Interviewer: The target is the sulfur carrier protein ThiS from Porphyromonas gingivalis: MQVTINNQPITCPEGMGLATLLEAERIQVDRTAIAVNGEVVPRASWADFRLSEDDEILIIQATYGG

The starting antibody Fv is: VH: QVQLVQSGAEVKKPGASVKVSCKAFGYGALDNTIHWVRQAPGQGLEWVGWIFPAYGVTRYAQKFQGRVTMTRDTSISTAYMELSRLRSDDTAVYYCARLGKNGTLALESWGQGTMVTVSS VL: DIQMTQSPSSVSASVGDRVTIACQASQYISKKLNWYQQRPGKAPQLLIYKATSLESGVPSRFSGSGSGTDFTLTINSLQPEDFATYYCQQVSLEGNTFGGGTKLEIK

Co-folded model of the target and the binder:
């Protein structure tokens, strides 16, 4: 199936988990929030969140403060 | 369910700016993007952009880049769209609309619209 | 930029008729397409999302079909309240395009 991360297309197995995809793509997740299709997915849910065809993943960097 | 209530009609001269507000009511109202869509009299719908209120992240249609600014005040559950250097062809009803839940990318809730008239 | 071509621009029909409205994308968009109804003087209302899924509260006489580039909205057995303008919308967080609209008028 195909999804996007910040508008970059990613091909992955059907039903792949969000947390697994982030790790496989080596995405730095410290101090980030994640939305799928414009809705925030809480960090506690990342491990159990299953992706679907055409999902649009937006990675939002928290403001870095010292 | 989410309800969106917009500010009242505006009359502006060319070259001025307008700022339209969109107050959101309901559980989780700021959890999804708020879109702005306009409609000139007798014309179709035209997407202006969106804001993700919790984080202030925006995307604008290329046509409006450099003239539109979308902001929010999460303490009063309100999104704003400001359009600068107004021209007569910016005369339109401006709608705010919110994505629905369950990952649909669909505009489920719409404000009542704000008429902005630009005339000399 | 994705262009959305909607046809026809207007159609005259009678109560009880079946009406079909088409929307064509300039490139492959999968099922990332919505349909909206707009009555005169009112905000648009969502009818169909993901090309084929009926929004809650929308009558079953409305249906959507298509994938890729060619999409259709069908209204079976038109009712008086269905005389409105209909818009398709290509959807993405990166950008959105509405079709030009189809005005459905009473014959």
């Amino acid at each position: 199936m195909q999804v996007t991360i910040n508008n970059q297309p990613i091909t992955c197995p059907e039903g792949m988990g969000l947390a697994t995809l982030l790790e496989a793509e080596r995405i730095q997740v410290d101090r980030t929030a994640i939305a799928v299709n414009g809705e925030v997915v809480p960090r506690a849910s990342w491990a159990d969140f299953r992706l679907s065809e055409d999902d649009e993943i937006l990675i939002i960097q928290a403001t870095y403060g010292g | 369910q989410v309800q969106l209530v917009q500010s009242g009609a505006e009359v502006k001269k060319p070259g001025a700016s307008v700022k339209v507000s969109c107050k959101a009511f309901g559980y989780g109202a700021l959890d999804n993007t708020i879109h702005w869509v306009r409609q000139a009299p007798g014309q179709g719908l035209e997407w202006v952009g969106w804001i993700f209120p919790a984080y202030g992240v925006t995307r604008y249609a290329q046509k409006f880049q450099g003239r539109v600014t979308m902001t929010r005040d999460t303490s009063i559950s309100t999104a704003y769209m400001e359009l600068s250097r107004l021209r007569s062809d910016d005369t339109a009803v401006y709608y705010c609309a919110r994505l629905g839940k369950n990952g649909t990318l669909a505009l489920e809730s719409w404000g009542q619209g704000t008429m902005v008239t630009v005339s000399s | 930029d994705i262009q959305m071509t909607q046809s026809p621009s207007s159609v005259s029909a009678s109560v009880g008729d079946r009406v079909t409205i088409a929307c064509q994308a300039s490139q492959y968009i999968s099922k990332k397409l919505n349909w909206y109804q707009q009555r005169p003087g009112k905000a648009p209302q969502l009818l169909i999302y993901k090309a084929t899924s009926l929004e809650s509260g929308v009558p079953s006489r409305f249906s959507g079909s298509g994938s890729g580039t060619d999409f259709t909205l069908t209204i079976n057995s038109l009712q008086p309240e269905d005389f409105a303008t209909y818009y398709c919308q290509q959807v993405s967080l990166e950008g959105n395009t509405f079709g030009g609209g189809t005005k459905l008028e009473i014959k």

Designer: All structures and binding effects here are computed predictions, not experimental measurements.

Interviewer: Numbering each chain sequentially, with H: for heavy, L: for light and no prefix for the target, the first variant is H:K101N/L:S30Y. H:K101 in CDR-H3 grazes E39, and L:S30 in CDR-L1 hydrogen-bonds to D54. Is the pair positive, negative or null for affinity?

Designer: Strongly negative, by prediction. No reliable pose emerges, and neither replacement can be blamed alone. The starting design remains the template on which variants are built.

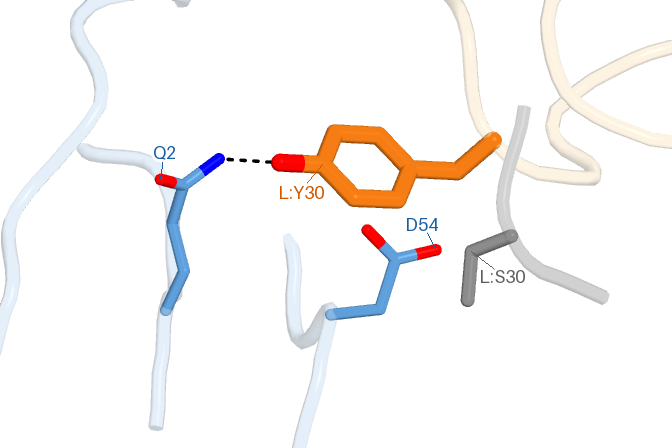
L:S30Y beside Q2 and D54, with the old side chain gray, the new one orange and target residues blue. Each close-up shows one of several predicted models, with close polar atoms joined by dashes; the description keeps to bonds found in a majority of the models.

Interviewer: H:N32 in CDR-H1 rests against E39, and H:V57 in CDR-H2 brushes I60. What does H:N32Q/H:V57E do to binding?

Designer: It greatly weakens predicted binding and leaves the pose uncertain. A carboxylate beside hydrophobic I60 could be costly, though the longer glutamine may also contribute.

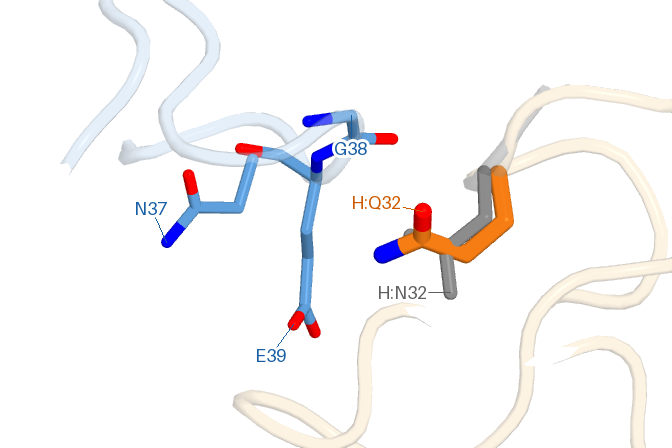
H:N32Q overlaid on the template's pose, near N37, G38 and E39.

Interviewer: L:K32 lies against D54 and E56, hydrogen-bonding to the backbone of the former and forming a salt bridge with the latter. Is binding better after L:K32H?

Designer: No, it's predicted to be worse, with no dependable pose. Histidine is shorter and mostly neutral, so it probably cannot supply lysine's reach and charge at this acidic patch.

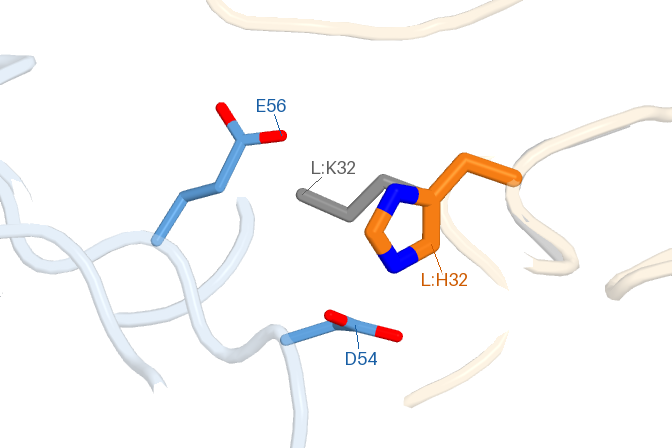
L:K32H overlaid on the template's pose, near D54 and E56.

Interviewer: H:Y55 in CDR-H2 covers A33 and I60. Does H:Y55W strengthen or weaken the complex?

Designer: It weakens the modelled complex severely. The new contacts are uncertain, but tryptophan's double ring may be too bulky for this spot on the target's strands.

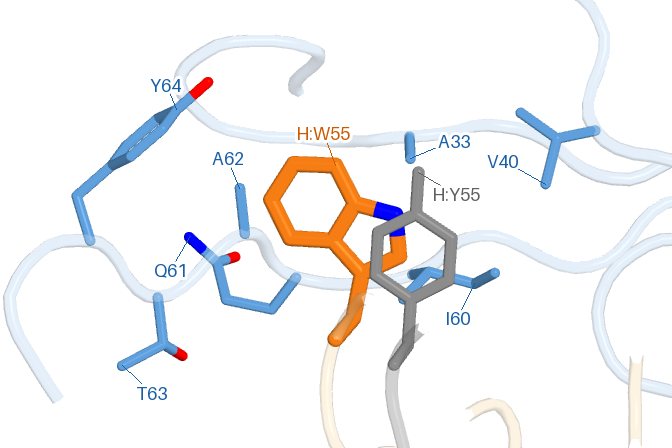
H:Y55W with A33, V40 and I60 through Y64.

Interviewer: Does H:Y55M, replacing that same tyrosine over A33 and I60, make the antibody bind better?

Designer: No, predicted binding stays about the same. Methionine touches both residues too, suggesting that a flexible hydrophobic chain can stand in for the ring. The template keeps tyrosine.

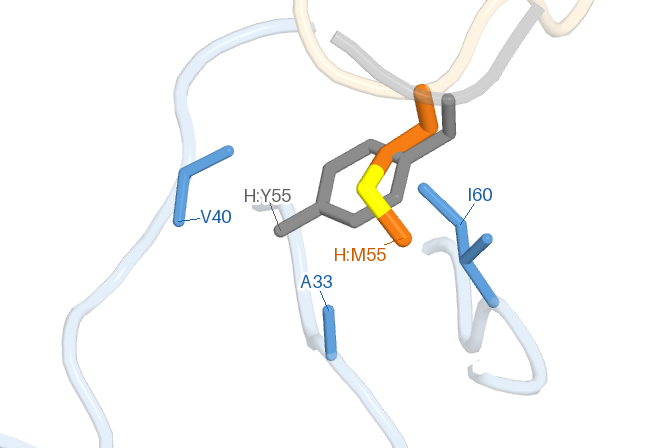
H:Y55M with A33, V40 and I60.

Interviewer: H:Y55L/L:S92R changes that tyrosine along with a CDR-L3 serine that hydrogen-bonds to E56. Is it tighter or looser than the template?

Designer: Much looser, by prediction, and without a trustworthy pose. Branched leucine may fit poorly, or arginine may crowd E56 despite its complementary charge.

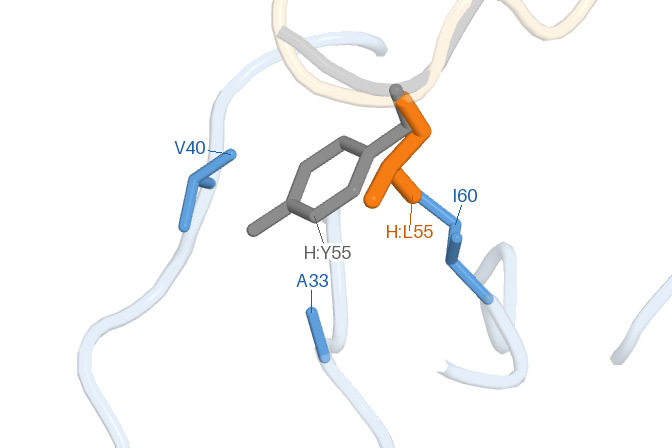
H:Y55L overlaid on the template's pose, near A33, V40 and I60.

Interviewer: L:S30N replaces only the serine that hydrogen-bonds to D54. Would you rate it positive, negative or null?

Designer: Strongly negative for predicted affinity. Asparagine can also donate hydrogen bonds, so polarity alone seems insufficient here. With no reliable pose, contacts cannot explain the size of the loss.

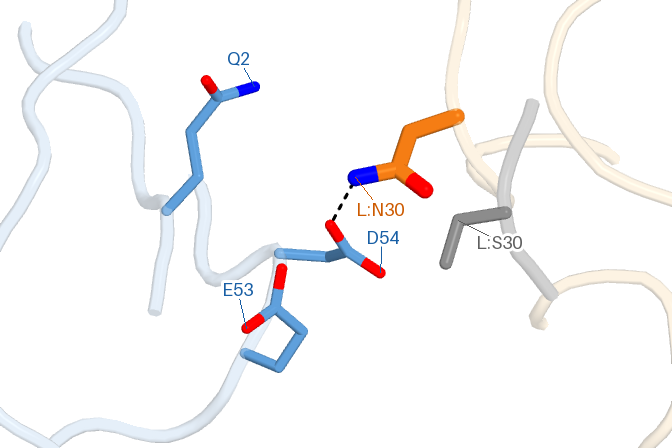
L:S30N with Q2, E53 and D54.

Interviewer: H:T33 lightly touches G38. L:L93 sits against G38 too, and its backbone hydrogen-bonds to E56. What does H:T33L/L:L93N do?

Designer: It sharply weakens computed binding, and the pose is unresolved. Glycine allows a close approach, which a larger H:L33 might obstruct, while L:N93 gives up hydrophobic surface. Either could matter.

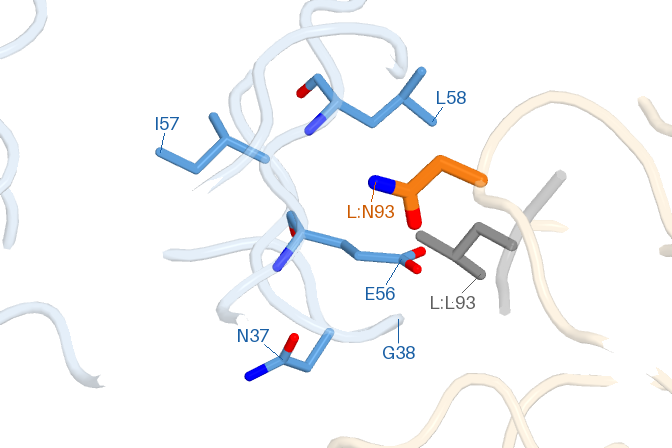
L:L93N with N37, G38, E56 and L58.

Interviewer: H:T33D/H:N102K changes the same threonine near G38 and a CDR-H3 asparagine with no consistent target contact. Is binding better, or not?

Designer: It's predicted to be far worse, with no convincing pose. Burying aspartate against G38, next to acidic E39, could be unfavorable, but the lysine's effect cannot be separated out.

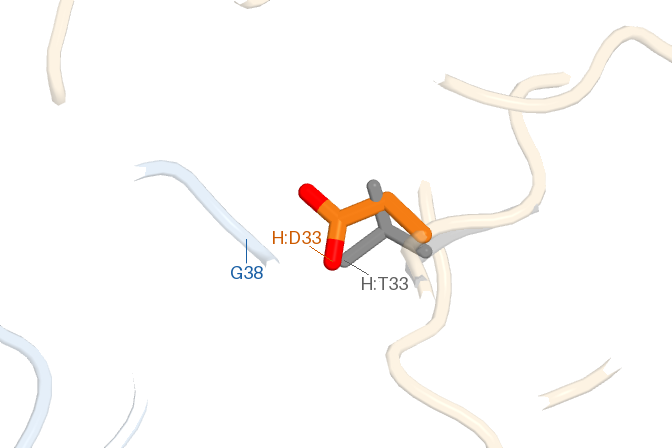
H:T33D overlaid on the template's pose, near G38.

Interviewer: In CDR-H3, H:L99 leans on G38, and the backbone of H:G103 hydrogen-bonds to N37. Does H:L99A/H:G103F strengthen or weaken the complex?

Designer: It greatly strengthens the predicted complex and becomes the template. H:F103 nestles against V36, E39, V41 and F49, with its backbone bonding to both N37 and E39. H:A99 makes no steady contact, while H:Y55 gains V40. The phenyl ring plausibly covers a hydrophobic patch that glycine leaves bare, and alanine may give the loop room, but their contributions aren't isolated.

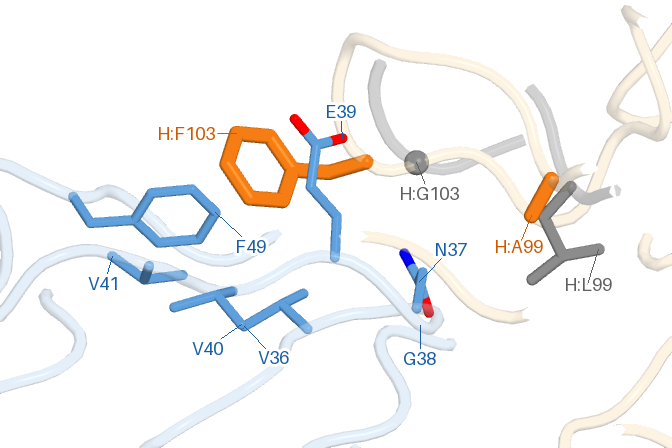
H:L99A/H:G103F with V36 through V41 and F49.

Interviewer: H:Y55L/H:F103N replaces that phenylalanine and the tyrosine now touching A33, V40 and I60. Tighter or looser than the new template?

Designer: Far looser in the prediction, with no reliable pose. Asparagine is probably a poor match for V36, V41 and F49, though leucine could share the blame.

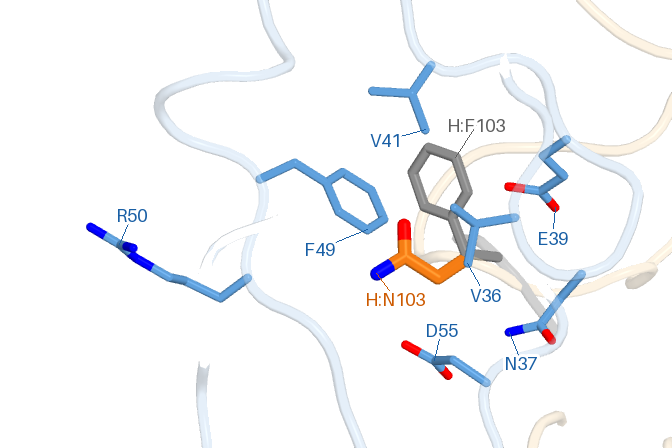
H:F103N with V36, N37, E39, V41 and F49.

Interviewer: H:K101 skims E39, and H:L105 rests on N37. Does H:K101H/H:L105H improve binding?

Designer: No, it's expected to bind much worse. The backbone of H:H101 hydrogen-bonds to E39, and H:H105 stays against N37 while bonding to it and E56. However, H:Y55 loses V40, and L:S92 loses its bond to E56. The new polar contacts may come at the cost of a better existing arrangement.

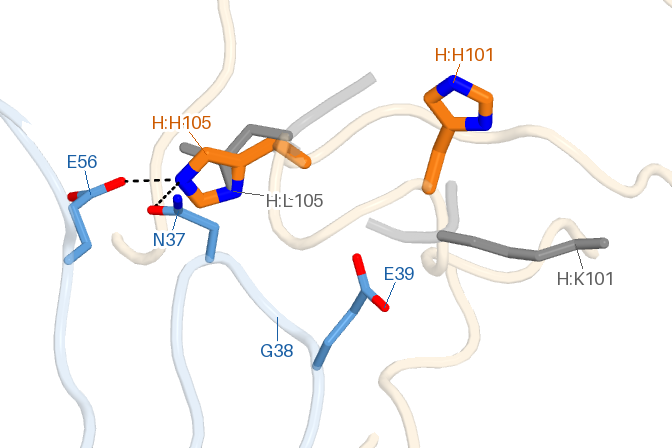
H:K101H/H:L105H with N37, G38, E39 and E56.

Interviewer: H:N32R replaces the asparagine lying against E39. Positive, negative or null for affinity?

Designer: Positive, by prediction, and it joins the template. Arginine still lies against E39, while H:D31 gains contact with V40 and H:F52 with E39. A positive charge should suit this acidic neighbor, but no salt bridge appears, so snugger surrounding packing may be part of the reason.

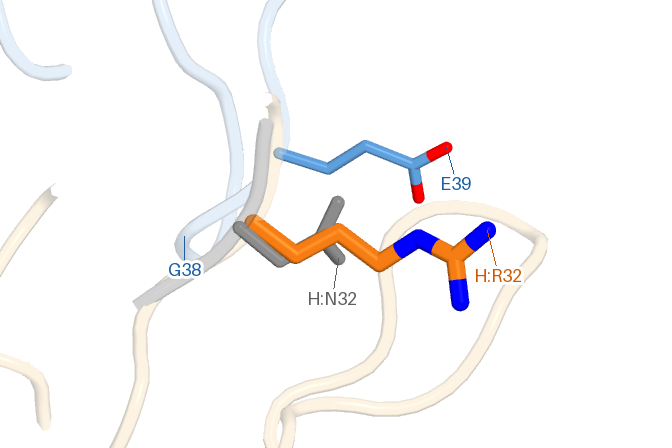
H:N32R with G38 and E39.

Interviewer: L:E94 in CDR-L3 contacts N7 in a target loop. What does L:E94S do to binding?

Designer: Nothing notable; predicted binding holds steady. Serine only brushes N7 and E56, suggesting that glutamate's contact contributes little. The template keeps L:E94.

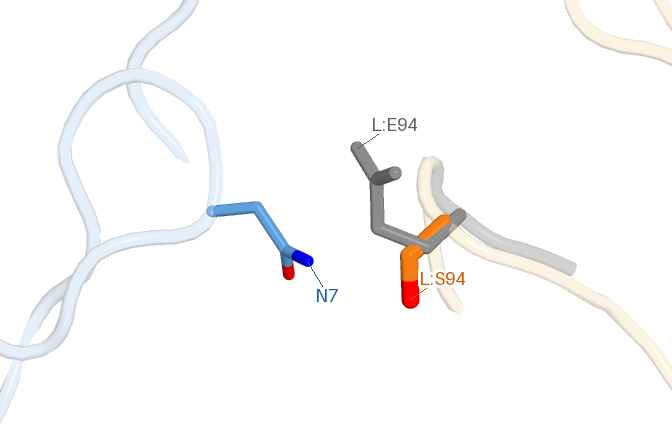
L:E94S beside N7.

Interviewer: H:F103 covers V36, E39, V41 and F49, and its backbone bonds to N37 and E39. Is binding better after H:F103Y?

Designer: Not better; the prediction is essentially unchanged. Tyrosine preserves those contacts and adds a hydrogen bond to the V40 backbone, which may only repay the cost of taking its hydroxyl out of water. Phenylalanine stays.

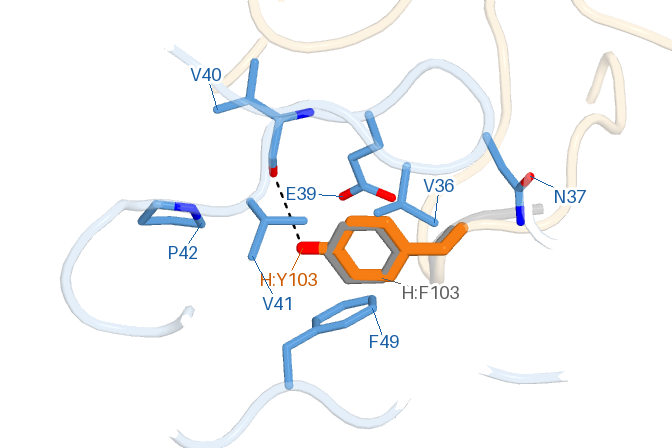
H:F103Y with V36, E39, V40, V41 and F49.

Interviewer: H:F52 in CDR-H2 touches A35, G38, E39, V40 and I60. Does H:F52L strengthen or weaken the complex?

Designer: It strengthens the modelled complex and is carried forward. Leucine retains only V40, so the contacts don't explain the gain. Perhaps the smaller side chain relieves crowding.

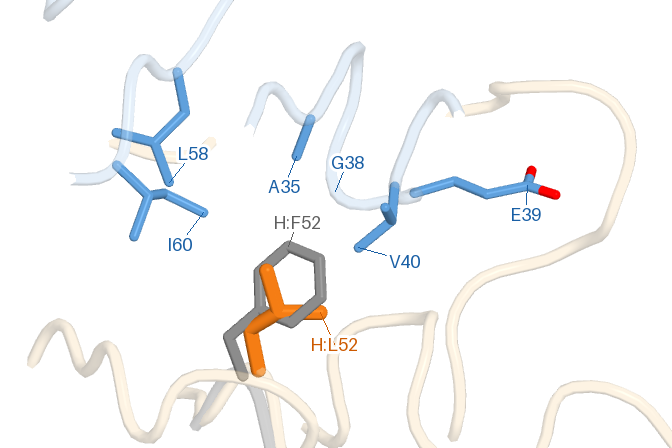
H:F52L with A35, G38, E39, V40 and I60.

Interviewer: L:S92Y replaces the serine hydrogen-bonded to E56. Does it make the antibody bind better?

Designer: No, computed binding is far worse. Tyrosine lies against D54 instead of bonding to E56. L:K32 loses its salt bridge and packing with E56, and L:L93 also stops packing there. The bulky ring seems to disrupt the whole group around that glutamate.

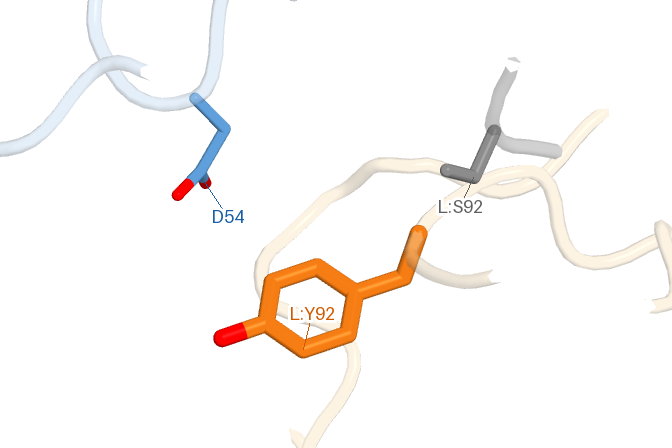
L:S92Y near D54, with the template overlaid on the variant's pose.

Interviewer: The backbone of H:N102 now hydrogen-bonds to E39, and L:S30 still bonds to D54. Is H:N102R/L:S30Y tighter or looser than the template?

Designer: Neither; predicted affinity is about equal, so the template stands. H:R102 lies against E39, both it and H:R32 form salt bridges there, and L:Y30 hydrogen-bonds to Q2 in place of D54. Gains at E39 might offset a loss at D54, or this template may simply tolerate both replacements.

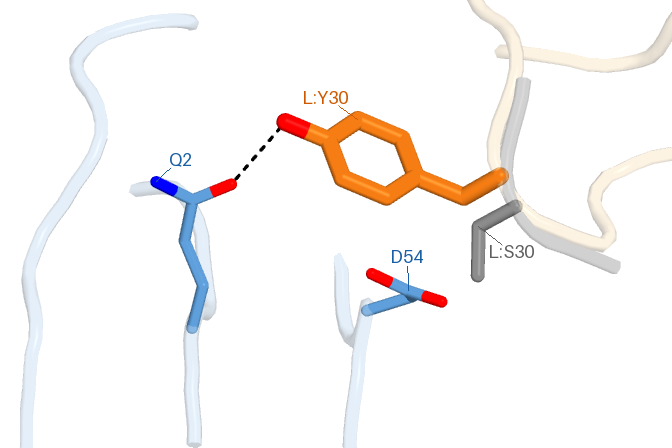
L:S30Y with Q2 and D54.

Interviewer: Which design ranks best overall?

Designer: The one carrying H:N32R/H:F52L/H:L99A/H:G103F, with the light chain unchanged. It has a confidently modelled interface and is predicted to bind far better than the start: VH: QVQLVQSGAEVKKPGASVKVSCKAFGYGALDRTIHWVRQAPGQGLEWVGWILPAYGVTRYAQKFQGRVTMTRDTSISTAYMELSRLRSDDTAVYYCARAGKNFTLALESWGQGTMVTVSS VL: DIQMTQSPSSVSASVGDRVTIACQASQYISKKLNWYQQRPGKAPQLLIYKATSLESGVPSRFSGSGSGTDFTLTINSLQPEDFATYYCQQVSLEGNTFGGGTKLEIK

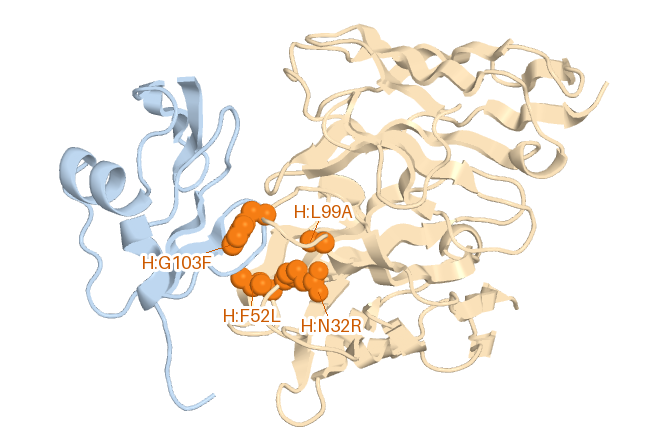
The whole final complex, with the target pale blue, the binder pale orange and side chains that differ from the start as orange spheres.

Interviewer: What does this target want from a binder?

Designer: The predictions favor an aromatic ring, phenylalanine or tyrosine, at H:103 over V36, V41 and F49, in the company of a small alanine at H:99. The backbone of CDR-H3 bonds to N37 and E39, while that of CDR-H1 pairs with G38 and V40. Arginine is preferred to asparagine at H:32 beside E39, and leucine to phenylalanine at H:52 against V40. Over A33 and I60, H:55 accepts tyrosine or methionine.

On the light chain, they favor lysine at L:32 and a small serine at L:92 to hold E56, with serine at L:30 a sound choice beside D54. L:94 looks more forgiving.

They argue against tryptophan at H:55, tyrosine at L:92, histidine at L:32 and asparagine at L:30. Extra hydrogen bonds or salt bridges do not reliably raise predicted affinity, and variants that disturb the bonds around E56 fare much worse.